The target is the anti-sigma factor antagonist from Chlorobiales.

Target sequence: MHVKEHEESGIVVLKLKGDLLGGDDYQTFKDTLKKYISEGKKDFVIDLRKVTYINSSGIGMLVSGMTTVTNAEGTFKLANVEQNIHNVFTITNLISIFDVYETLEDALNAE

Starting minibinder sequence: KLKNQPEYLEMLKDLKEFIYKWLGTESEELEELFERGYDIIMNSETEEEMDRKMLEVYKEMFKLAVELKREQQ

Predicted complex (target, then binder):
Amino acid sequence: MHVKEHEESGIVVLKLKGDLLGGDDYQTFKDTLKKYISEGKKDFVIDLRKVTYINSSGIGMLVSGMTTVTNAEGTFKLANVEQNIHNVFTITNLISIFDVYETLEDALNAE
Amino acid sequence: KLKNQPEYLEMLKDLKEFIYKWLGTESEELEELFERGYDIIMNSETEEEMDRKMLEVYKEMFKLAVELKREQQ
Repeated sequence: MHVKEHEESGIVVLKLKGDLLGGDDYQTFKDTLKKYISEGKKDFVIDLRKVTYINSSGIGMLVSGMTTVTNAEGTFKLANVEQNIHNVFTITNLISIFDVYETLEDALNAE
Repeated sequence: KLKNQPEYLEMLKDLKEFIYKWLGTESEELEELFERGYDIIMNSETEEEMDRKMLEVYKEMFKLAVELKREQQ
């Protein structure tokens, strides 16, 4: 998994690429979130457009990230859940648990 | 014993914390599912076994959490 980071209007955008399998990716992802939170930046959009596969540990990683951010009283939004992983989000009801947007623009403009 | 067992336990702990905060209450049925998740992480011999079993627990857990949330309306 690779992460590209940028900021848009005070919101941290994390663009994930590849497979979300947990493992070492978990520490990288959580450290990235904690870095921004320590800087006072607590509103995140996770862009999943280039995520090709997710397993149960990848789901756990995303939930752990959301927990970390919401404990800091921030926001944790998902964008661009592509067709190849959309089914996993639907059958697990993650679409109802996460704050999910069809596009990055929608996520950035949401309240 | 799984290589990343501590990380998987931390993920489950975070999930439990989130769900109970999101619901504003605890649930005996959800607690049983969290215990099943713990047992799967502790007892699975391979990542594949854990992944398969945990996905089924997540399906049940999130379905129940969403139903409980809707009942609060």

Every structure and binding outcome here is computed, and none has been measured.

In the first round, replacing binder Lys59 with Trp is predicted to be harmful. Lys59, on helix 3, lies against target Ile91 and Thr92. Trp keeps those neighbours, and binder Leu55 settles against target Ser56, so the contacts do not explain the setback. The starting design stays.

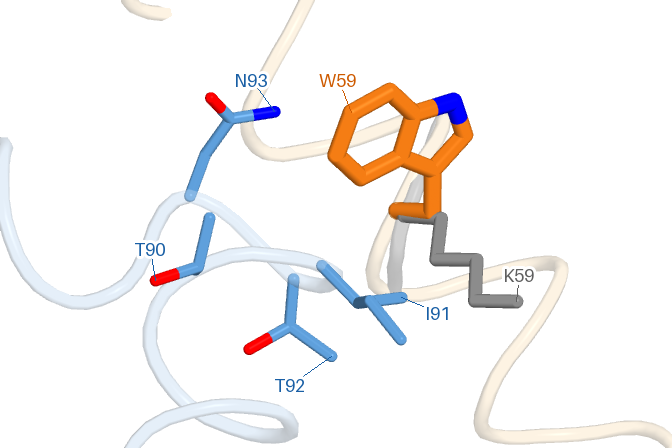
Binder Lys59 to Trp, with the old side chain gray, the new one orange, and target Thr90, Ile91, Thr92 and Asn93 blue. In every panel, a dashed line is a polar contact in that particular model; the text counts only contacts that most of the models share.

Binder Glu10 to Asp, on helix 1, is predicted to be harmless. The shorter acid no longer rests against target Tyr26, but it retains the hydrogen bond to that residue and the salt bridge with target Lys30, which may be enough. With nothing gained, Glu10 remains.

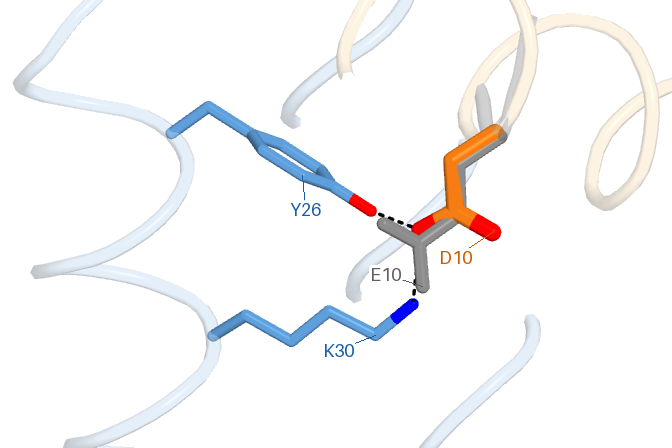
Binder Glu10 to Asp beside target Tyr26 and Lys30.

The next replacement, binder Leu55 to Phe on helix 3, is predicted to be helpful. Leu only grazes target Ser56, Ile59 and Thr92, whereas Phe sits against Ile59, Val88 and Thr92. The larger ring probably covers a mostly nonpolar patch that Leu cannot quite reach. Phe55 joins the best design so far.

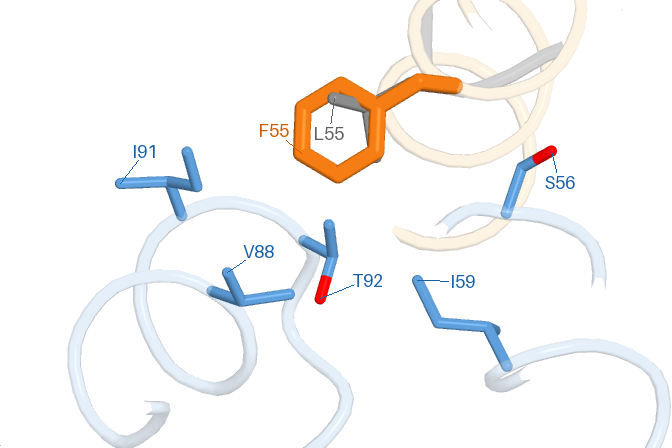
Binder Leu55 to Phe among target Ile59, Val88 and Thr92.

On that background, binder Phe18 to Leu is predicted to make no real difference. This helix 1 residue meets target Met66 and Ile97 as Phe, and only Met66 as Leu. A smaller hydrophobic side chain seems sufficient, but it is not adopted.

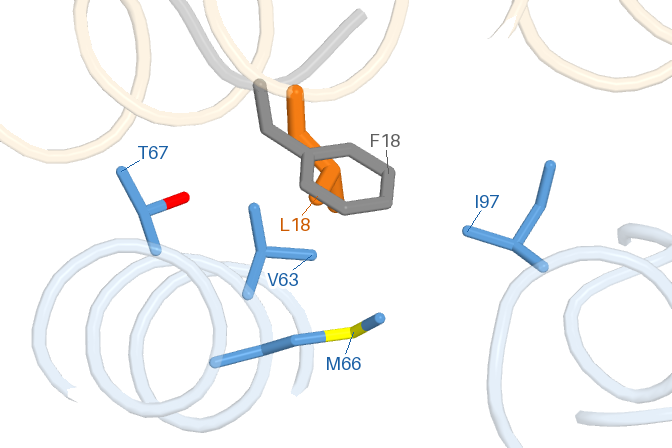
Binder Phe18 to Leu near target Val63, Met66, Thr67 and Ile97.

Binder Met54 to Thr, on helix 3, is predicted to be very harmful. A faint contact with target Ser56 becomes a hydrogen bond, binder Asp51 bonds to target Asn55, and binder Val66 reaches target Ile97. However, binder Met11, Trp22 and Tyr58 lose their respective contacts with target Met61, Ile97 and Ile59. The gains apparently cannot repay that lost hydrophobic packing, and a beta-branched Thr may also suit the helix poorly. Met54 is retained.

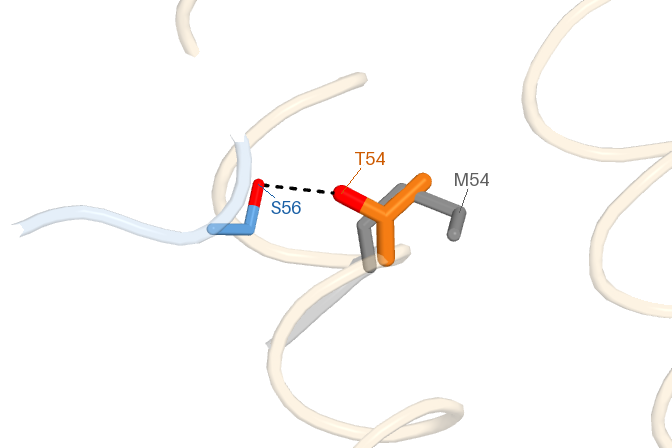
Binder Met54 to Thr next to target Ser56.

A round combining binder Tyr8 to Ser and Tyr58 to Phe is predicted to be harmful. On helix 1, Ser8 gives up the contact Tyr made with target Ser57. On helix 3, Phe58 still leans on target Ser56 and Ile59. Binder Met11 also parts from target Met61. The blame cannot be assigned to either replacement alone, and both are dropped.

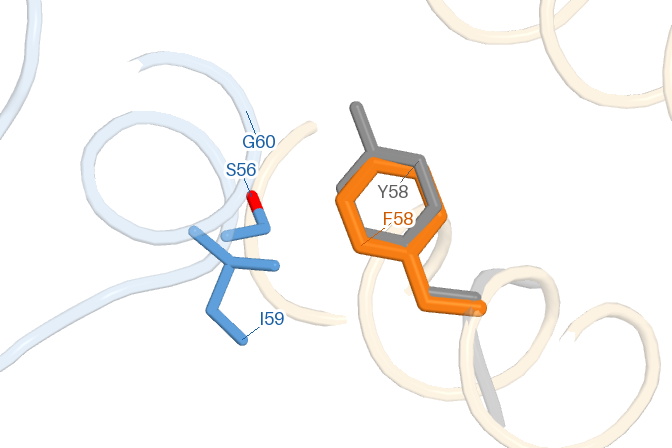
Binder Tyr58 to Phe with target Ser56, Ile59 and Gly60.

Changing binder Lys59 to Phe is predicted to be harmful. Lys spans target Ile91 and Thr92, while the ring reaches only Ile91. The flexible hydrocarbon stem of Lys may follow this surface better than a rigid aromatic group, which would also fit the Trp result. Lys59 stays.

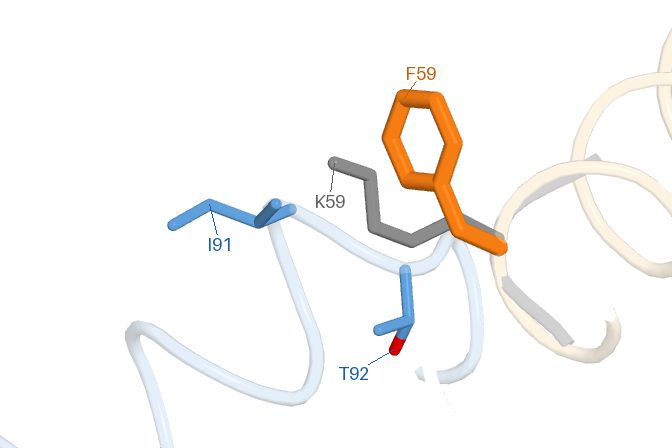
Binder Lys59 to Phe beside target Ile91 and Thr92.

Together, binder Glu7 to Gln and Met61 to Ile are predicted to be helpful. Glu7, on helix 1, lies against target Tyr26. Gln preserves that contact, reaches target Gly23 and hydrogen-bonds to its backbone. An amide can donate a hydrogen bond where a carboxylate cannot, which may suit this loop. Binder position 61, on helix 3, has no lasting target contact in either form, and binder Phe18 lets go of target Ile97. Neither replacement is tested alone, so the credit belongs to the pair, and both are carried forward.

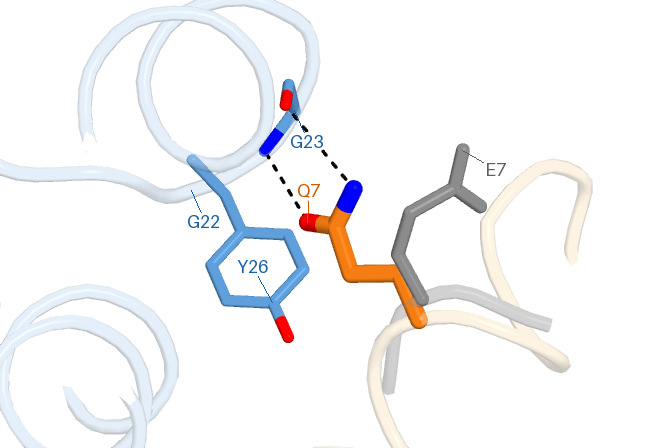
Binder Glu7 to Gln near target Gly22, Gly23 and Tyr26.

Against the new best design so far, binder Lys63 to Gly is predicted to be harmless. This helix 3 Lys merely brushes target Asn93, and Gly is similarly marginal beside Thr92 and Asn93. There seems to be little to lose here, and the design is left unchanged.

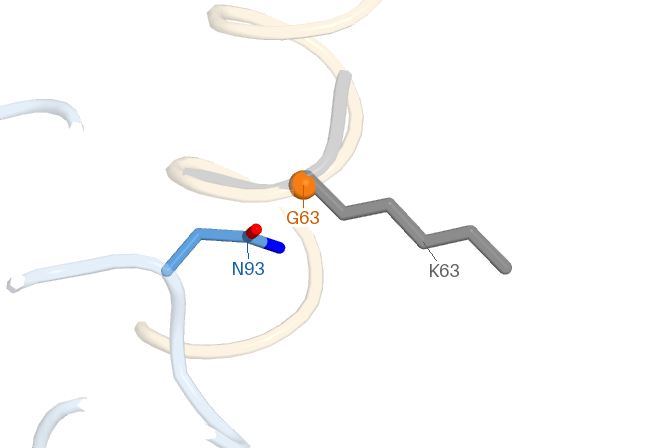
Binder Lys63 to Gly next to target Asn93.

The pairing of binder Asp51 to Phe with Phe62 to Tyr, both on helix 3, is predicted to be very harmful. Asp51 rests on target Asn55 and hydrogen-bonds to the side chain and backbone of Ser56. Phe51 touches target Asn55 and Ser57 but can bond to Ser56 only through its own backbone. Tyr62 keeps target Ile59, Thr92 and Leu94 and loses Ile97, which binder Phe18 regains. Removing a polar anchor and bringing a hydroxyl to a greasy patch could both be costly, but this round cannot separate them. Neither is kept.

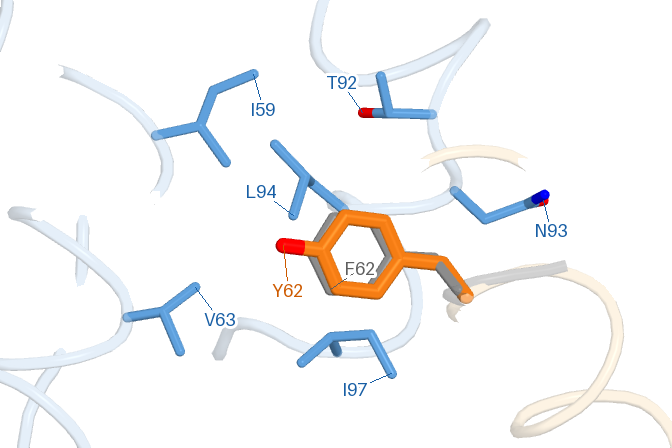
Binder Phe62 to Tyr among target Ile59, Thr92, Leu94 and Ile97.

Binder Lys59 to Trp, now tried on the best design so far, is again predicted to be harmful. This time the ring leaves target Ile91 and Thr92 for Thr90. The result strengthens the inference that bulky aromatics fit this position poorly, and Lys remains.

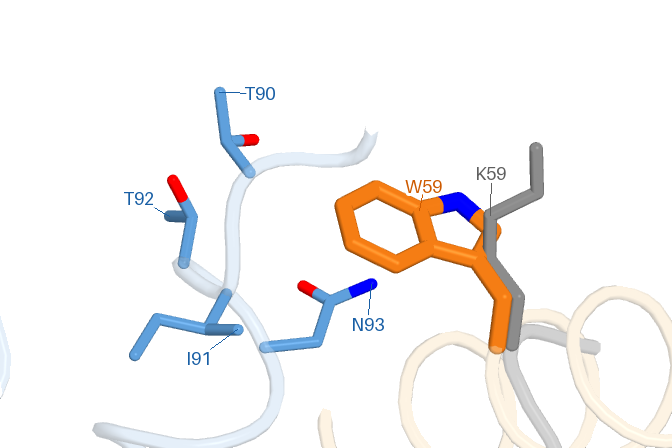
Binder Lys59 to Trp alongside target Thr90, Ile91 and Thr92.

For binder Gln7 to Met, the predicted effect is strongly harmful. Met touches target Gly22 and Tyr26 but loses the hydrogen bond to Gly23. Elsewhere, binder Tyr8 gains contacts with target Ser56 and Ser57, while binder Asp51 loses its contact with Asn55 and its side-chain bonds to Ser56. The cost may therefore come from both helices. Gln7 is retained.

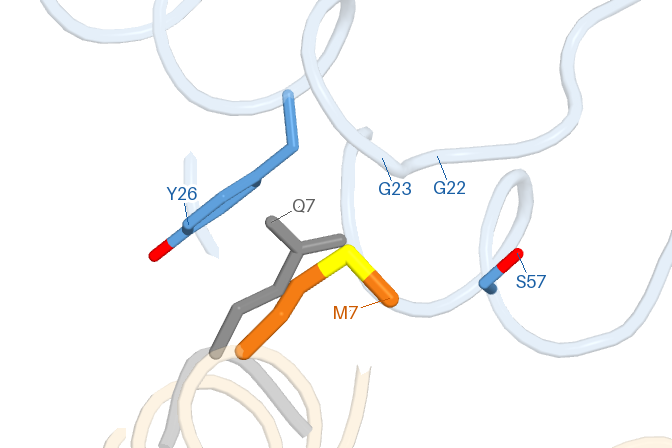
Binder Gln7 to Met with target Gly22, Gly23, Tyr26 and Ser57.

Binder Glu10 to Met is predicted to be very harmful as well. Glu lies along target Tyr26, hydrogen-bonds to it and pairs with Lys30, whereas Met only skims target Tyr26 and Ser64. Binder Tyr8 again engages target Ser56 and Ser57, but binder Asp51 loses part of its hold and binder Met11 leaves target Met61. Since Asp was tolerated, the carboxylate is probably what matters. Glu10 stays.

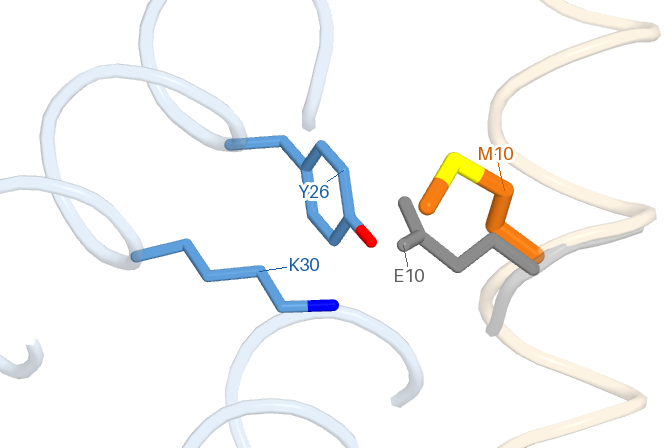
Binder Glu10 to Met beside target Tyr26 and Lys30.

A round with binder Lys63 to Met is predicted to be neutral. Both side chains make only glancing contact with target Asn93. As with Gly, the position appears too peripheral to matter much, and the replacement is not carried forward.

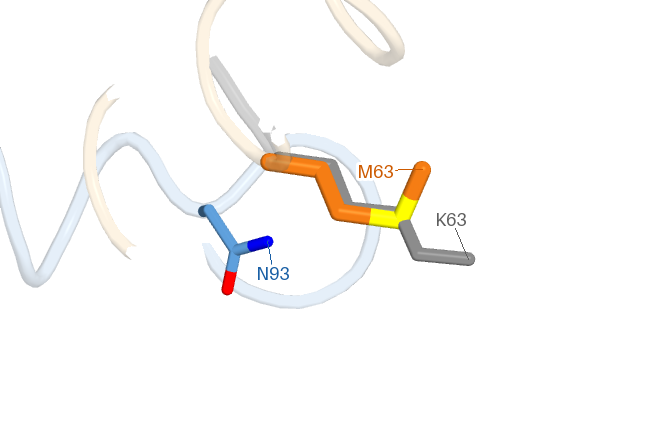
Binder Lys63 to Met near target Asn93.

On helix 1, binder Leu15 to Ala is predicted to be helpful. Leu presses against target Val63, while Ala scarcely reaches Val63 and Thr67, and binder Phe62 also loses target Thr92. These contacts do not explain the gain. Ala favors helices and might relieve crowding, though that is conjecture. Ala15 enters the best design so far.

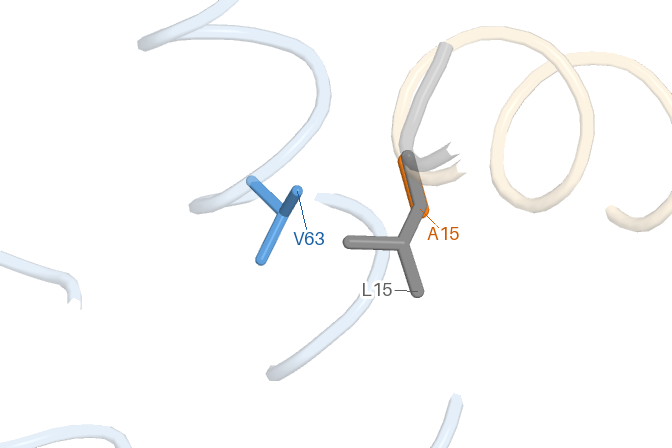
Binder Leu15 to Ala next to target Val63.

Binder Glu17 to Tyr and Arg70 to Met are jointly predicted to be harmless. Glu17, on helix 1, contacts target Thr67 and hydrogen-bonds to Asn71, while Tyr simply rests against Asn71. On helix 3, Met70 lacks even the slight contact Arg made with target Ser96. The effects may be small or may cancel, and neither replacement is adopted.

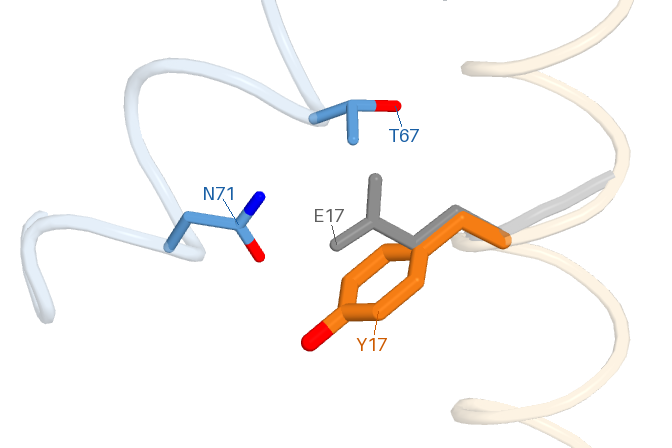
Binder Glu17 to Tyr with target Thr67 and Asn71.

Tried in the design carrying Ala15, binder Phe18 to Leu is once more predicted to be neutral. Leu keeps the contact with target Met66 and adds Thr67. Binder Glu10 also recovers its salt bridge with target Lys30, which had lapsed. The added contacts bring no clear advantage, so Phe18 stays.

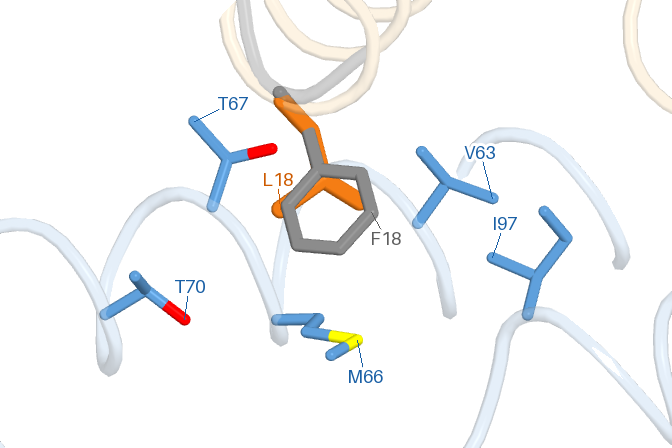
Binder Phe18 to Leu among target Val63, Met66, Thr67 and Ile97.

The best design overall carries Glu7 to Gln, Leu15 to Ala, Leu55 to Phe and Met61 to Ile. It is predicted to be far better than the start, and its interface is modelled with confidence.

Final sequence: KLKNQPQYLEMLKDAKEFIYKWLGTESEELEELFERGYDIIMNSETEEEMDRKMFEVYKEIFKLAVELKREQQ

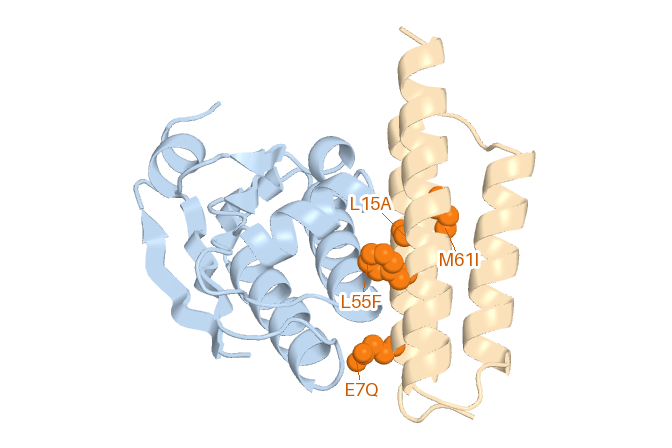
The final complex, with the target pale blue, the binder pale orange and the side chains that differ from the start as orange spheres.

The predictions favor a binder that combines hydrophobic packing with well-placed polar anchors. On helix 3, aromatic Phe55, Tyr58 and Phe62 gather around target Ile59, with Phe55 extending to target Val88 and Thr92, and Phe62 to Leu94 and Ile97. Binder Trp22 and Val66 also cover Ile97. Binder Asp51 supplies hydrogen bonds to target Ser56, and flexible Lys59 lies across target Ile91 and Thr92.

On helix 1, the favored design has an amide at position 7 for the backbone of target Gly23, tested together with binder Ile61. It has an acid at 10 near target Tyr26 and Lys30, a small Ala at 15, and Phe or Leu at 18 against target Met66. Binder Met11 contacts target Tyr26, Ser57, Gly60 and Met61, and binder Asp14 engages Lys30, Ser64 and Thr67, though neither position is varied. Binder position 63 looks permissive.

The predictions argue against Phe or Trp at binder position 59, Met at 7 or 10, and Thr at 54, as well as the pairs Ser8 with Phe58 and Phe51 with Tyr62. Added bulk is favored where it reaches an uncovered nonpolar patch, and disfavored where it costs the polar contacts around target Gly23, Tyr26 and Ser56.